# A Helical Minibinder Against a DUF2249 Domain

The target, a DUF2249 domain-containing protein from Rhodanobacter: MSANQTFHDLRAVDAAWPEYDLRQLPCPEPMQRALAVAGALAAGQAVQVLTPQKPLPLLDVLQARGLQTCVSALPDGGVCVLIRCPDHDGPTGA

The starting design, a 77-residue minibinder: SAELRRAVRRLFEELWQEGERQEGREFSAELMRRLYDFALELVEERARRRGPLSERAIRRFIRNFLVFNGIRLPPEQ

Folding the sequences together gives this model.
């Protein structure tokens, strides 16, 4: 019973976070869409995006904007990127 | 800046041609224009937020950008 729940809790994931599957969008929409949804995050909010491979340029831009990112592998290949806006707006906290 | 734009254009074109060689075909000119404009916008933003970028950093960003947008490239050395 609920071993899956316990494992999920160890990751501290909020089940209500939106998820966007970008793997099927024609280029350059995957990156445009990811940046748009990330830019709409309010402090403390998060979203998840799914990509066919680790999205290094996206991660670089998001981190430069002060967003937190966490990459995890998907069972079928590809990755899930959790994008979180910190409670203070990144390095520019002023 | 004009220097940043020139570097991005040159490096993007080099990597684009490498992608076409890798695939053995020419890609759409419309796709090239759209990806170039988007890549330039992002590099300019990164330079604005993080300060001047070396050509090596710009090339690495463009390379990763192209791969993420579906262009296959040979591995870096």
């Amino acid at each position: 019973m609920s071993a899956n729940q316990t494992f999920h809790d160890l990751r501290a994931v909020d089940a209500a976070w939106p998820e966007y599957d970008l793997r099927q969008l024609p280029c350059p929409e995957p990156m445009q869409r990811a940046l748009a949804v990330a830019g709409a995050l309010a402090a403390g909010q998060a979203v998840q995006v799914l990509t066919p491979q680790k999205p290094l340029p996206l991660l670089d831009v998001l981190q430069a904007r002060g967003l937190q990112t966490c990459v995890s592998a998907l069972p079928d290949g590809g990755v899930c990127v959790l994008i979180r806006c910190p409670d203070h707006d990144g390095p520019t906290g002023a | 800046s004009a220097e940043l734009r020139r570097a991005v254009r040159r490096l993007f074109e080099e990597l684009w041609q490498e992608g076409e060689r890798q695939e053995g075909r020419e890609f759409s000119a419309e796709l090239m224009r759209r990806l170039y404009d988007f890549a330039l916008e992002l590099v300019e933003e990164r330079a604005r937020r993080r300060g001047p970028l070396s050509e090596r950093a710009i090339r690495r960003f463009i390379r990763n950008f192209l791969v993420f947008n579906g262009i296959r490239l040979p591995p870096e050395q």

The site is largely nonpolar. On the target, C27 and P28 lie in a loop beside helical P30, M31, Q32 and L35. A second stretch runs from strand residue T51 through Q53 and P55 into a helix bearing L56, P57, D60, V61, A64 and R65. The binder covers this surface with its second and third helices.

Every structure and outcome here comes from computation, and none from an assay. Each variant is built on the best design so far, the working design, and compared with it. Mutations always refer to the binder.

## The contact faces of helices 2 and 3

The first variant is L35N/R46Y. Binder L35 rests on target P28, and binder R46 forms a salt bridge with target D60. Should this pair be adopted, the target is predicted to be held far more weakly. The new tyrosine lies against target D60 and A64, but the asparagine finds no steady partner, and binder F68 loses target P57. Exchanging a nonpolar contact for a polar amide may be costly, although the two mutations cannot be separated.

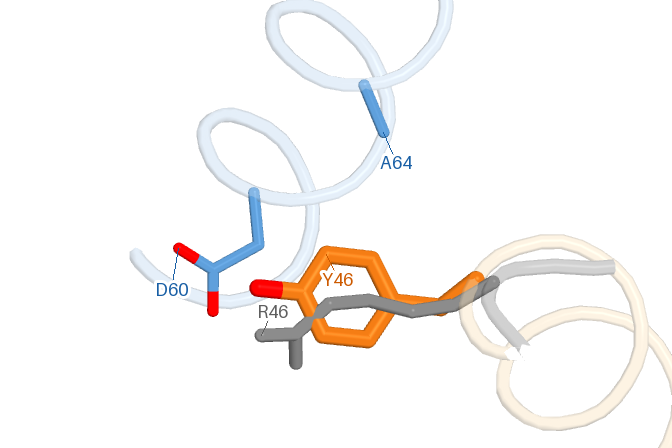
R46Y beside target D60 and A64, with the old side chain in gray, the new one in orange and target residues in blue. The close-ups each come from a single predicted structure, whose polar contacts are dashed; some don't hold up in repeat predictions, and the text doesn't count them.

In F65H/N69Q, binder F65 starts against target M31 and P57, and binder N69 against target C27 and P28. The predicted effect on binding is strongly unfavorable. The variant has no reliable placement on the target, so its contacts cannot be read. Histidine is smaller and more polar than phenylalanine and may suit a methionine and proline surface poorly.

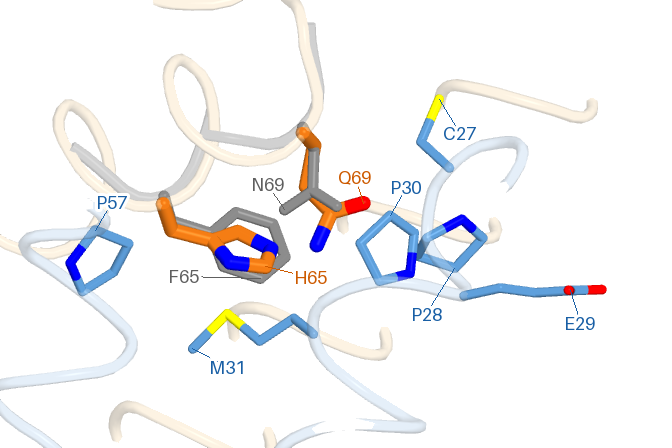
F65H/N69Q overlaid on the working design's pose, near target C27, P28, M31 and P57.

L42D/R49Q/N64L involves both helices. Binder L42 touches target M31, L35 and V61, binder R49 lies along target A64 and R65, and binder N64 meets target L56 and P57. The modelled result is a large loss for binding, with no well-defined complex. Glutamine removes a positive charge near target R65, but aspartate brings a charge to a nonpolar patch, where shedding water is probably expensive.

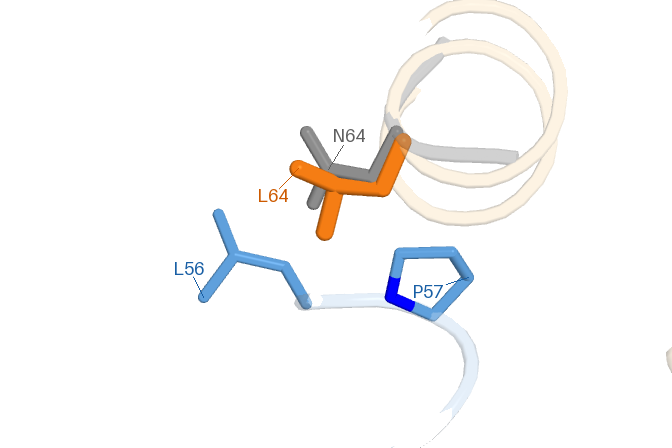
N64L overlaid on the working design's pose, with target L56 and P57.

Next comes E45W/N64V/F68S. Binder E45 pairs with target R65, binder N64 contacts target L56 and P57, and binder F68 nestles among target P30, M31, T51, P55 and P57. The net prediction is much poorer binding, and the binder's position becomes uncertain. Tryptophan cannot make the salt bridge, and serine cannot fill the space of a phenyl ring; either could matter.

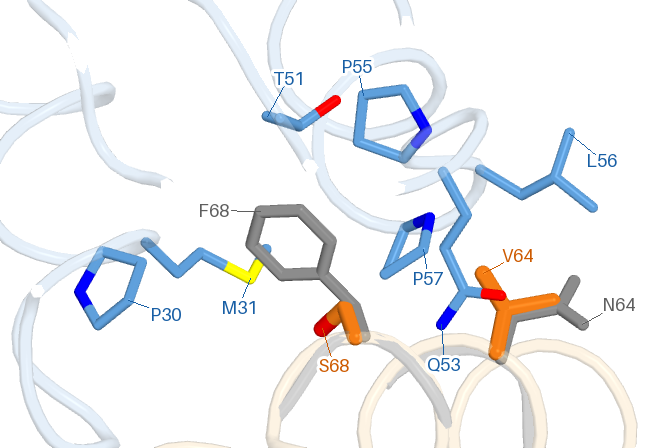
N64V and F68S overlaid on the working design's pose, near target P30, M31, P55, L56 and P57.

R49A/F68L shortens the arginine beside target A64 and R65 and replaces the same ring. It appears, in the model, to impair binding severely, leaving no dependable arrangement. Leucine preserves nonpolar character but lacks the flat face that fits well against prolines. Lost packing at position 49 may also contribute.

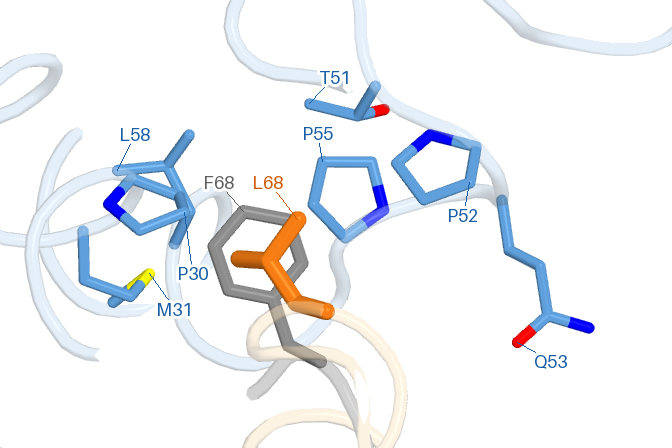
F68L among target P30, M31, T51 and P55.

R46Q/F61H/N64A alters binder R46, the partner of target D60; binder F61, which covers target P57, D60 and V61; and binder N64, beside target L56 and P57. With these mutations, the target is expected to be held much more weakly. No convincing complex emerges, perhaps because so much nonpolar cover around target P57 changes at once.

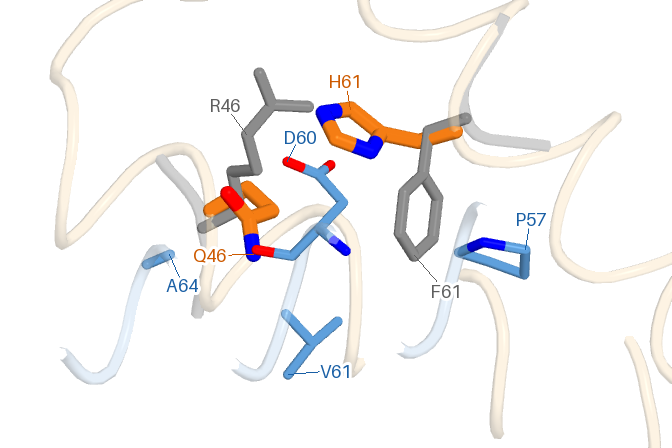
R46Q and F61H overlaid on the working design's pose, with target P57, D60, V61 and A64.

## The surface around target P28, M31 and P57

L42K/N69D places charges where binder L42 meets target M31, L35 and V61 and binder N69 meets target C27 and P28. The computed effect is highly unfavorable, and the docking is unresolved. Both charges at position 42 have now accompanied large losses, consistent with a need for a nonpolar residue, though neither was tested alone.

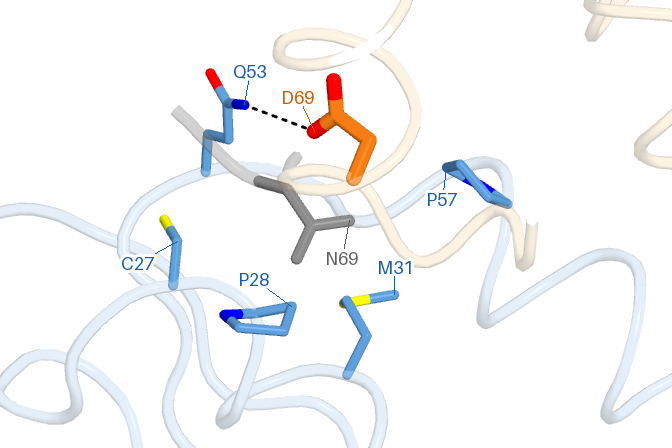
N69D near target C27, P28 and M31.

L35V/F61M changes the leucine on target P28 and the ring over target P57, D60 and V61. The prediction reads as a major loss for binding, without a trustworthy pose. Both replacements are hydrophobic, so shape may matter: valine has less reach and favors helices less, while methionine is flexible where the ring is rigid.

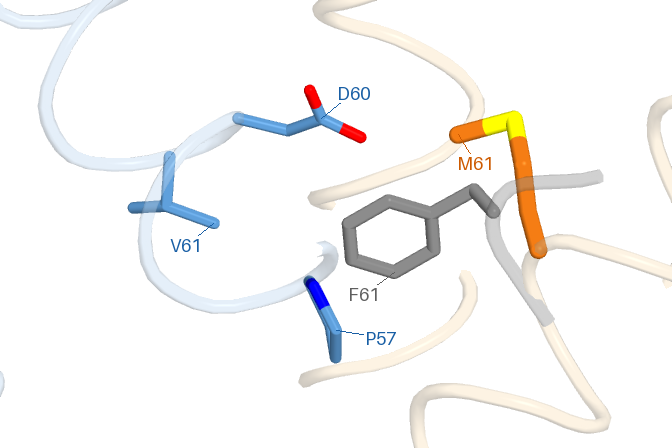
F61M facing target P57, D60 and V61.

In F38Y/E45D/N64Q, binder F38 initially spans target P28, M31, Q32 and L35, binder E45 reaches target R65, and binder N64 adjoins target L56 and P57. Overall, far poorer binding is predicted. The binder has no settled orientation despite these conservative substitutions. An added hydroxyl may crowd the site, or the shorter acid may miss its partner.

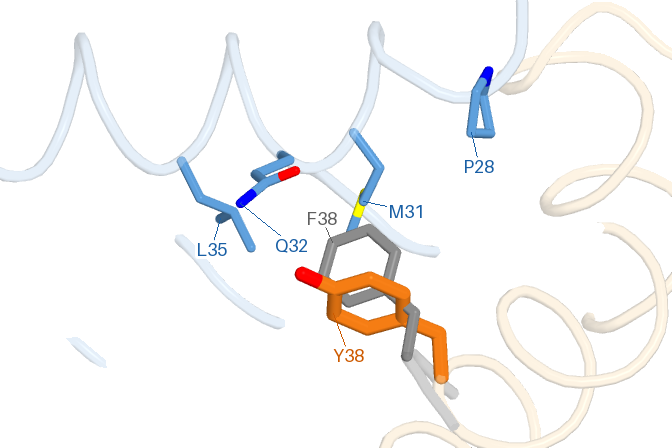
F38Y with target P28, M31, Q32 and L35.

L31Q/E45I/F65M replaces a leucine that grazes target C27, the glutamate paired with target R65, and the ring on target M31 and P57. In the model it appears to weaken binding greatly, and no clear binding geometry remains. Losing the salt bridge and the aromatic packing are both plausible causes.

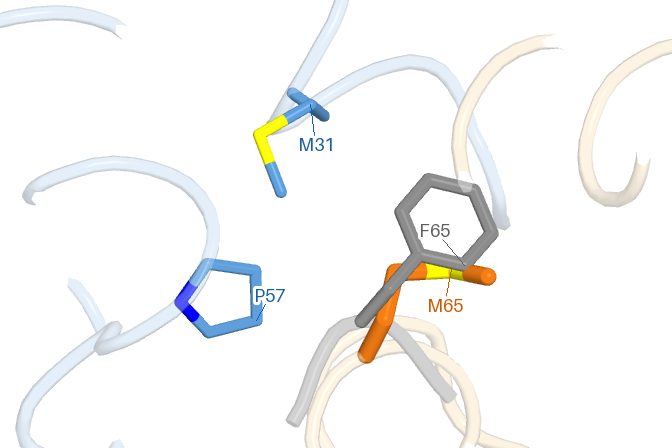
F65M beside target M31 and P57.

F65W/F68S changes the neighboring rings that share target M31 and P57. Should it be adopted, a far weaker hold on the target is expected. The complex is again poorly defined, suggesting that extra bulk at position 65 does not make up for a small side chain at 68.

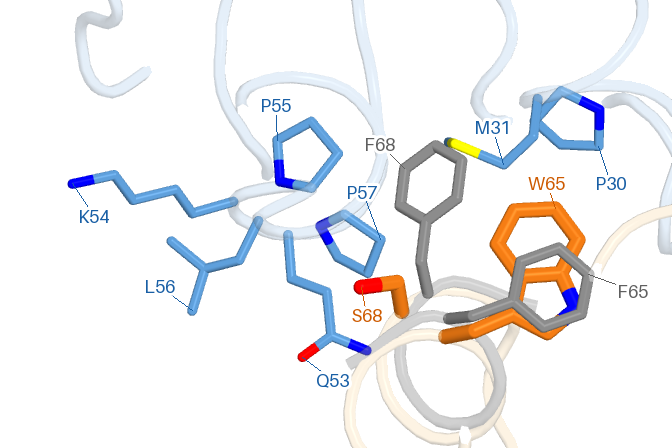
F65W/F68S near target P30, M31, P55 and P57.

G24R/N69Q combines a binder loop position that has no steady target contact with the asparagine on target C27 and P28. Its predicted effect on binding is favorable, and it becomes the working design. Binder Q69 keeps both contacts, R24 makes no lasting contact, and F68 gains target Q53. The longer amide may sit better, or arginine may stiffen the loop; the contacts do not decide. N69Q also occurred with F65H, which now makes the histidine the likelier culprit in that variant.

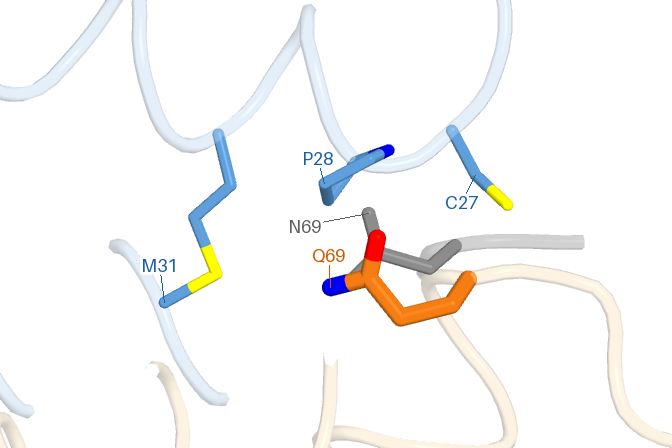
N69Q with target C27, P28 and M31.

On this background, L35A/F38L trims the binder residues that share target P28, with F38 also touching target M31, Q32 and L35. The calculation points to a large loss for binding. The alanine only brushes target C27 and P28, and the new leucine retains just M31 and Q32. Binder R34 gains target P28, R49 hydrogen-bonds to the backbone of target A64, and N64 regains target P57. However, binder R50 loses target A64, and F61 loses target D60 and V61. Removing bulk here seems to disturb packing across the site.

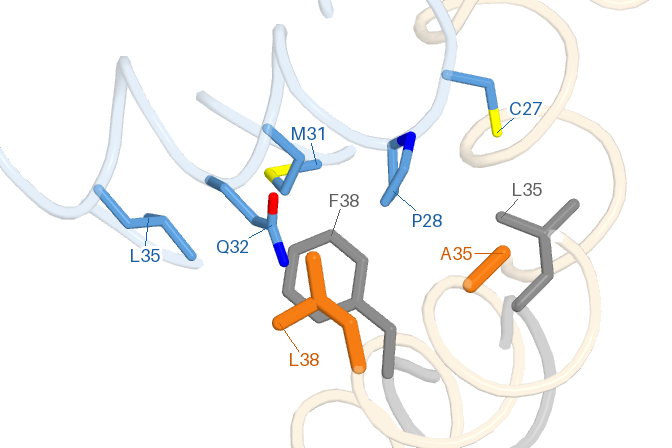
L35A/F38L facing target C27, P28, M31, Q32 and L35.

F65M/Q69M replaces binder F65, now resting on target M31, and binder Q69, on target C27 and P28. The upshot is much poorer predicted binding, with no credible placement. Histidine, tryptophan and methionine at position 65 have all accompanied large losses, hinting at a close fit for phenylalanine.

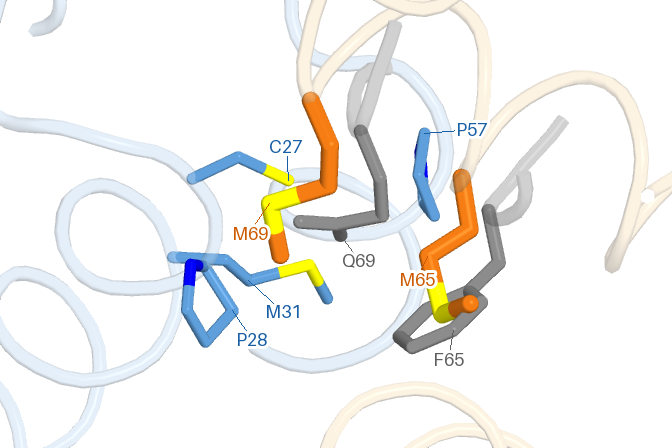
F65M/Q69M near target C27, P28, M31 and P57.

## The rim of the interface

In R34K/R50G/F68M, binder R34 starts in faint contact with target P28, R50 lies on target A64, and F68 touches target M31, T51, Q53, P55 and P57. The variant appears, by prediction, to impair binding, though less severely than the earlier losses. The binder shifts: its K34 settles on target P28, its G50 has no steady contact, and its M68 meets target M31, P55 and L58. Binder N64 gains hydrogen bonds to the target backbone and L31 gains target C27, but F38 loses target P28 and L35, and L42 loses target V61. Methionine may substitute only partly for the ring, and glycine may loosen helix 2.

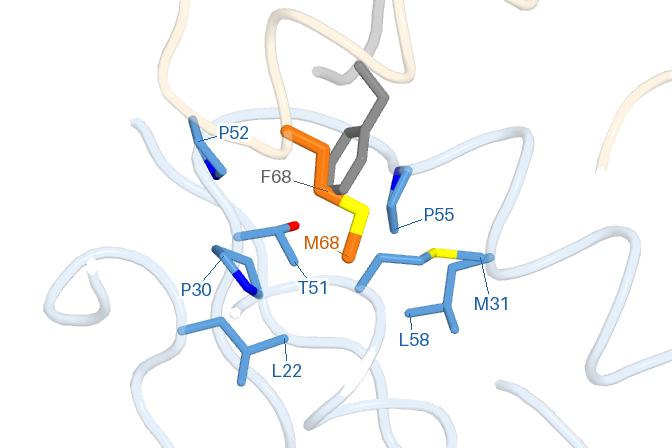
F68M among target P30, M31, P55 and L58.

R34L/N64W changes the arginine skimming target P28 and the asparagine on target L56. If it is adopted, the target is predicted to be held far more weakly. The docking becomes uncertain, possibly because tryptophan is too large to lie beside this part of the target.

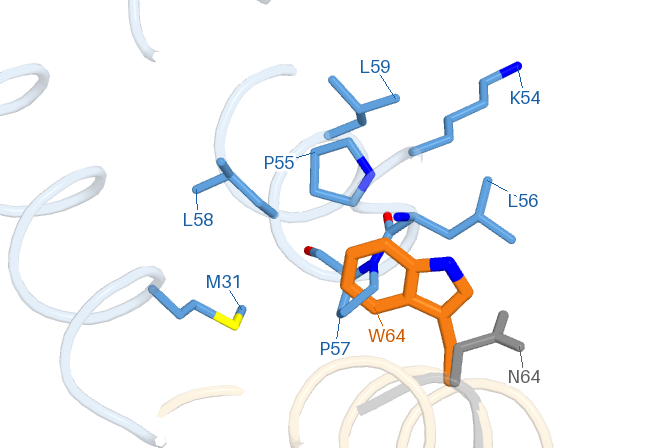
N64W overlaid on the working design's pose, near target K54, P55, L56 and P57.

E20V/R46L/P75A alters two binder positions without steady target contacts, 20 and 75, along with the arginine paired with target D60. The computed effect on binding is favorable, and all three mutations are carried forward. Binder L46 packs against target V61, and binder R50 gains a hydrogen bond to the backbone of target D60, while V20 and A75 form no lasting contacts. Leucine may extend the nonpolar face enough to outweigh the salt bridge, since exposed ion pairs often contribute little. The other mutations could also act through the binder's fold.

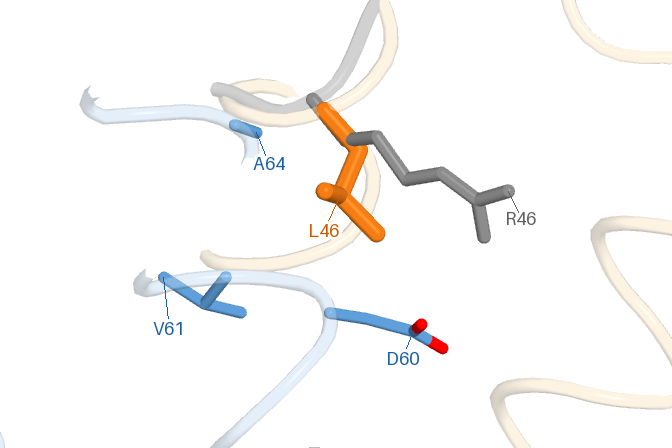
R46L with target D60, V61 and A64.

## The complete interface

The best design carries E20V/G24R/R46L/N69Q/P75A. Its interface is confidently modelled, and its predicted binding is far better than that of the starting design.

Its sequence: SAELRRAVRRLFEELWQEGVRQERREFSAELMRRLYDFALELVEELARRRGPLSERAIRRFIRNFLVFQGIRLPAEQ

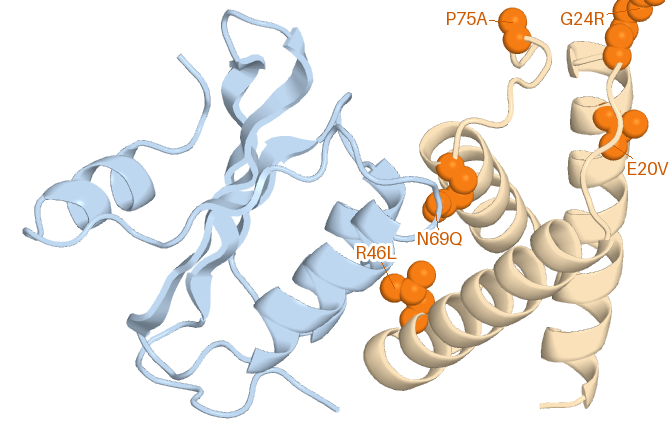
The final complex, with the target in pale blue, the binder in pale orange and side chains that differ from the start as orange spheres.

The predictions favor a continuous nonpolar face over target P28, M31, L35, P55, P57 and V61. In the binder, this means phenylalanines at 38, 61, 65 and 68 and leucines at 35 and 42, with another leucine accommodated at 46. Polar residues line the edge: binder E45 pairs with target R65, R50 and the backbone of V67 hydrogen-bond to target D60 and Q53 respectively, N64 adjoins target L56, and Q69 covers target C27 and P28.

The predictions disfavor charge at binder position 42, smaller side chains at 35 and 38, replacement of the phenylalanines, and substitutions at 45 or 64. Because every variant combines mutations, these preferences are inferences about each position, not isolated effects.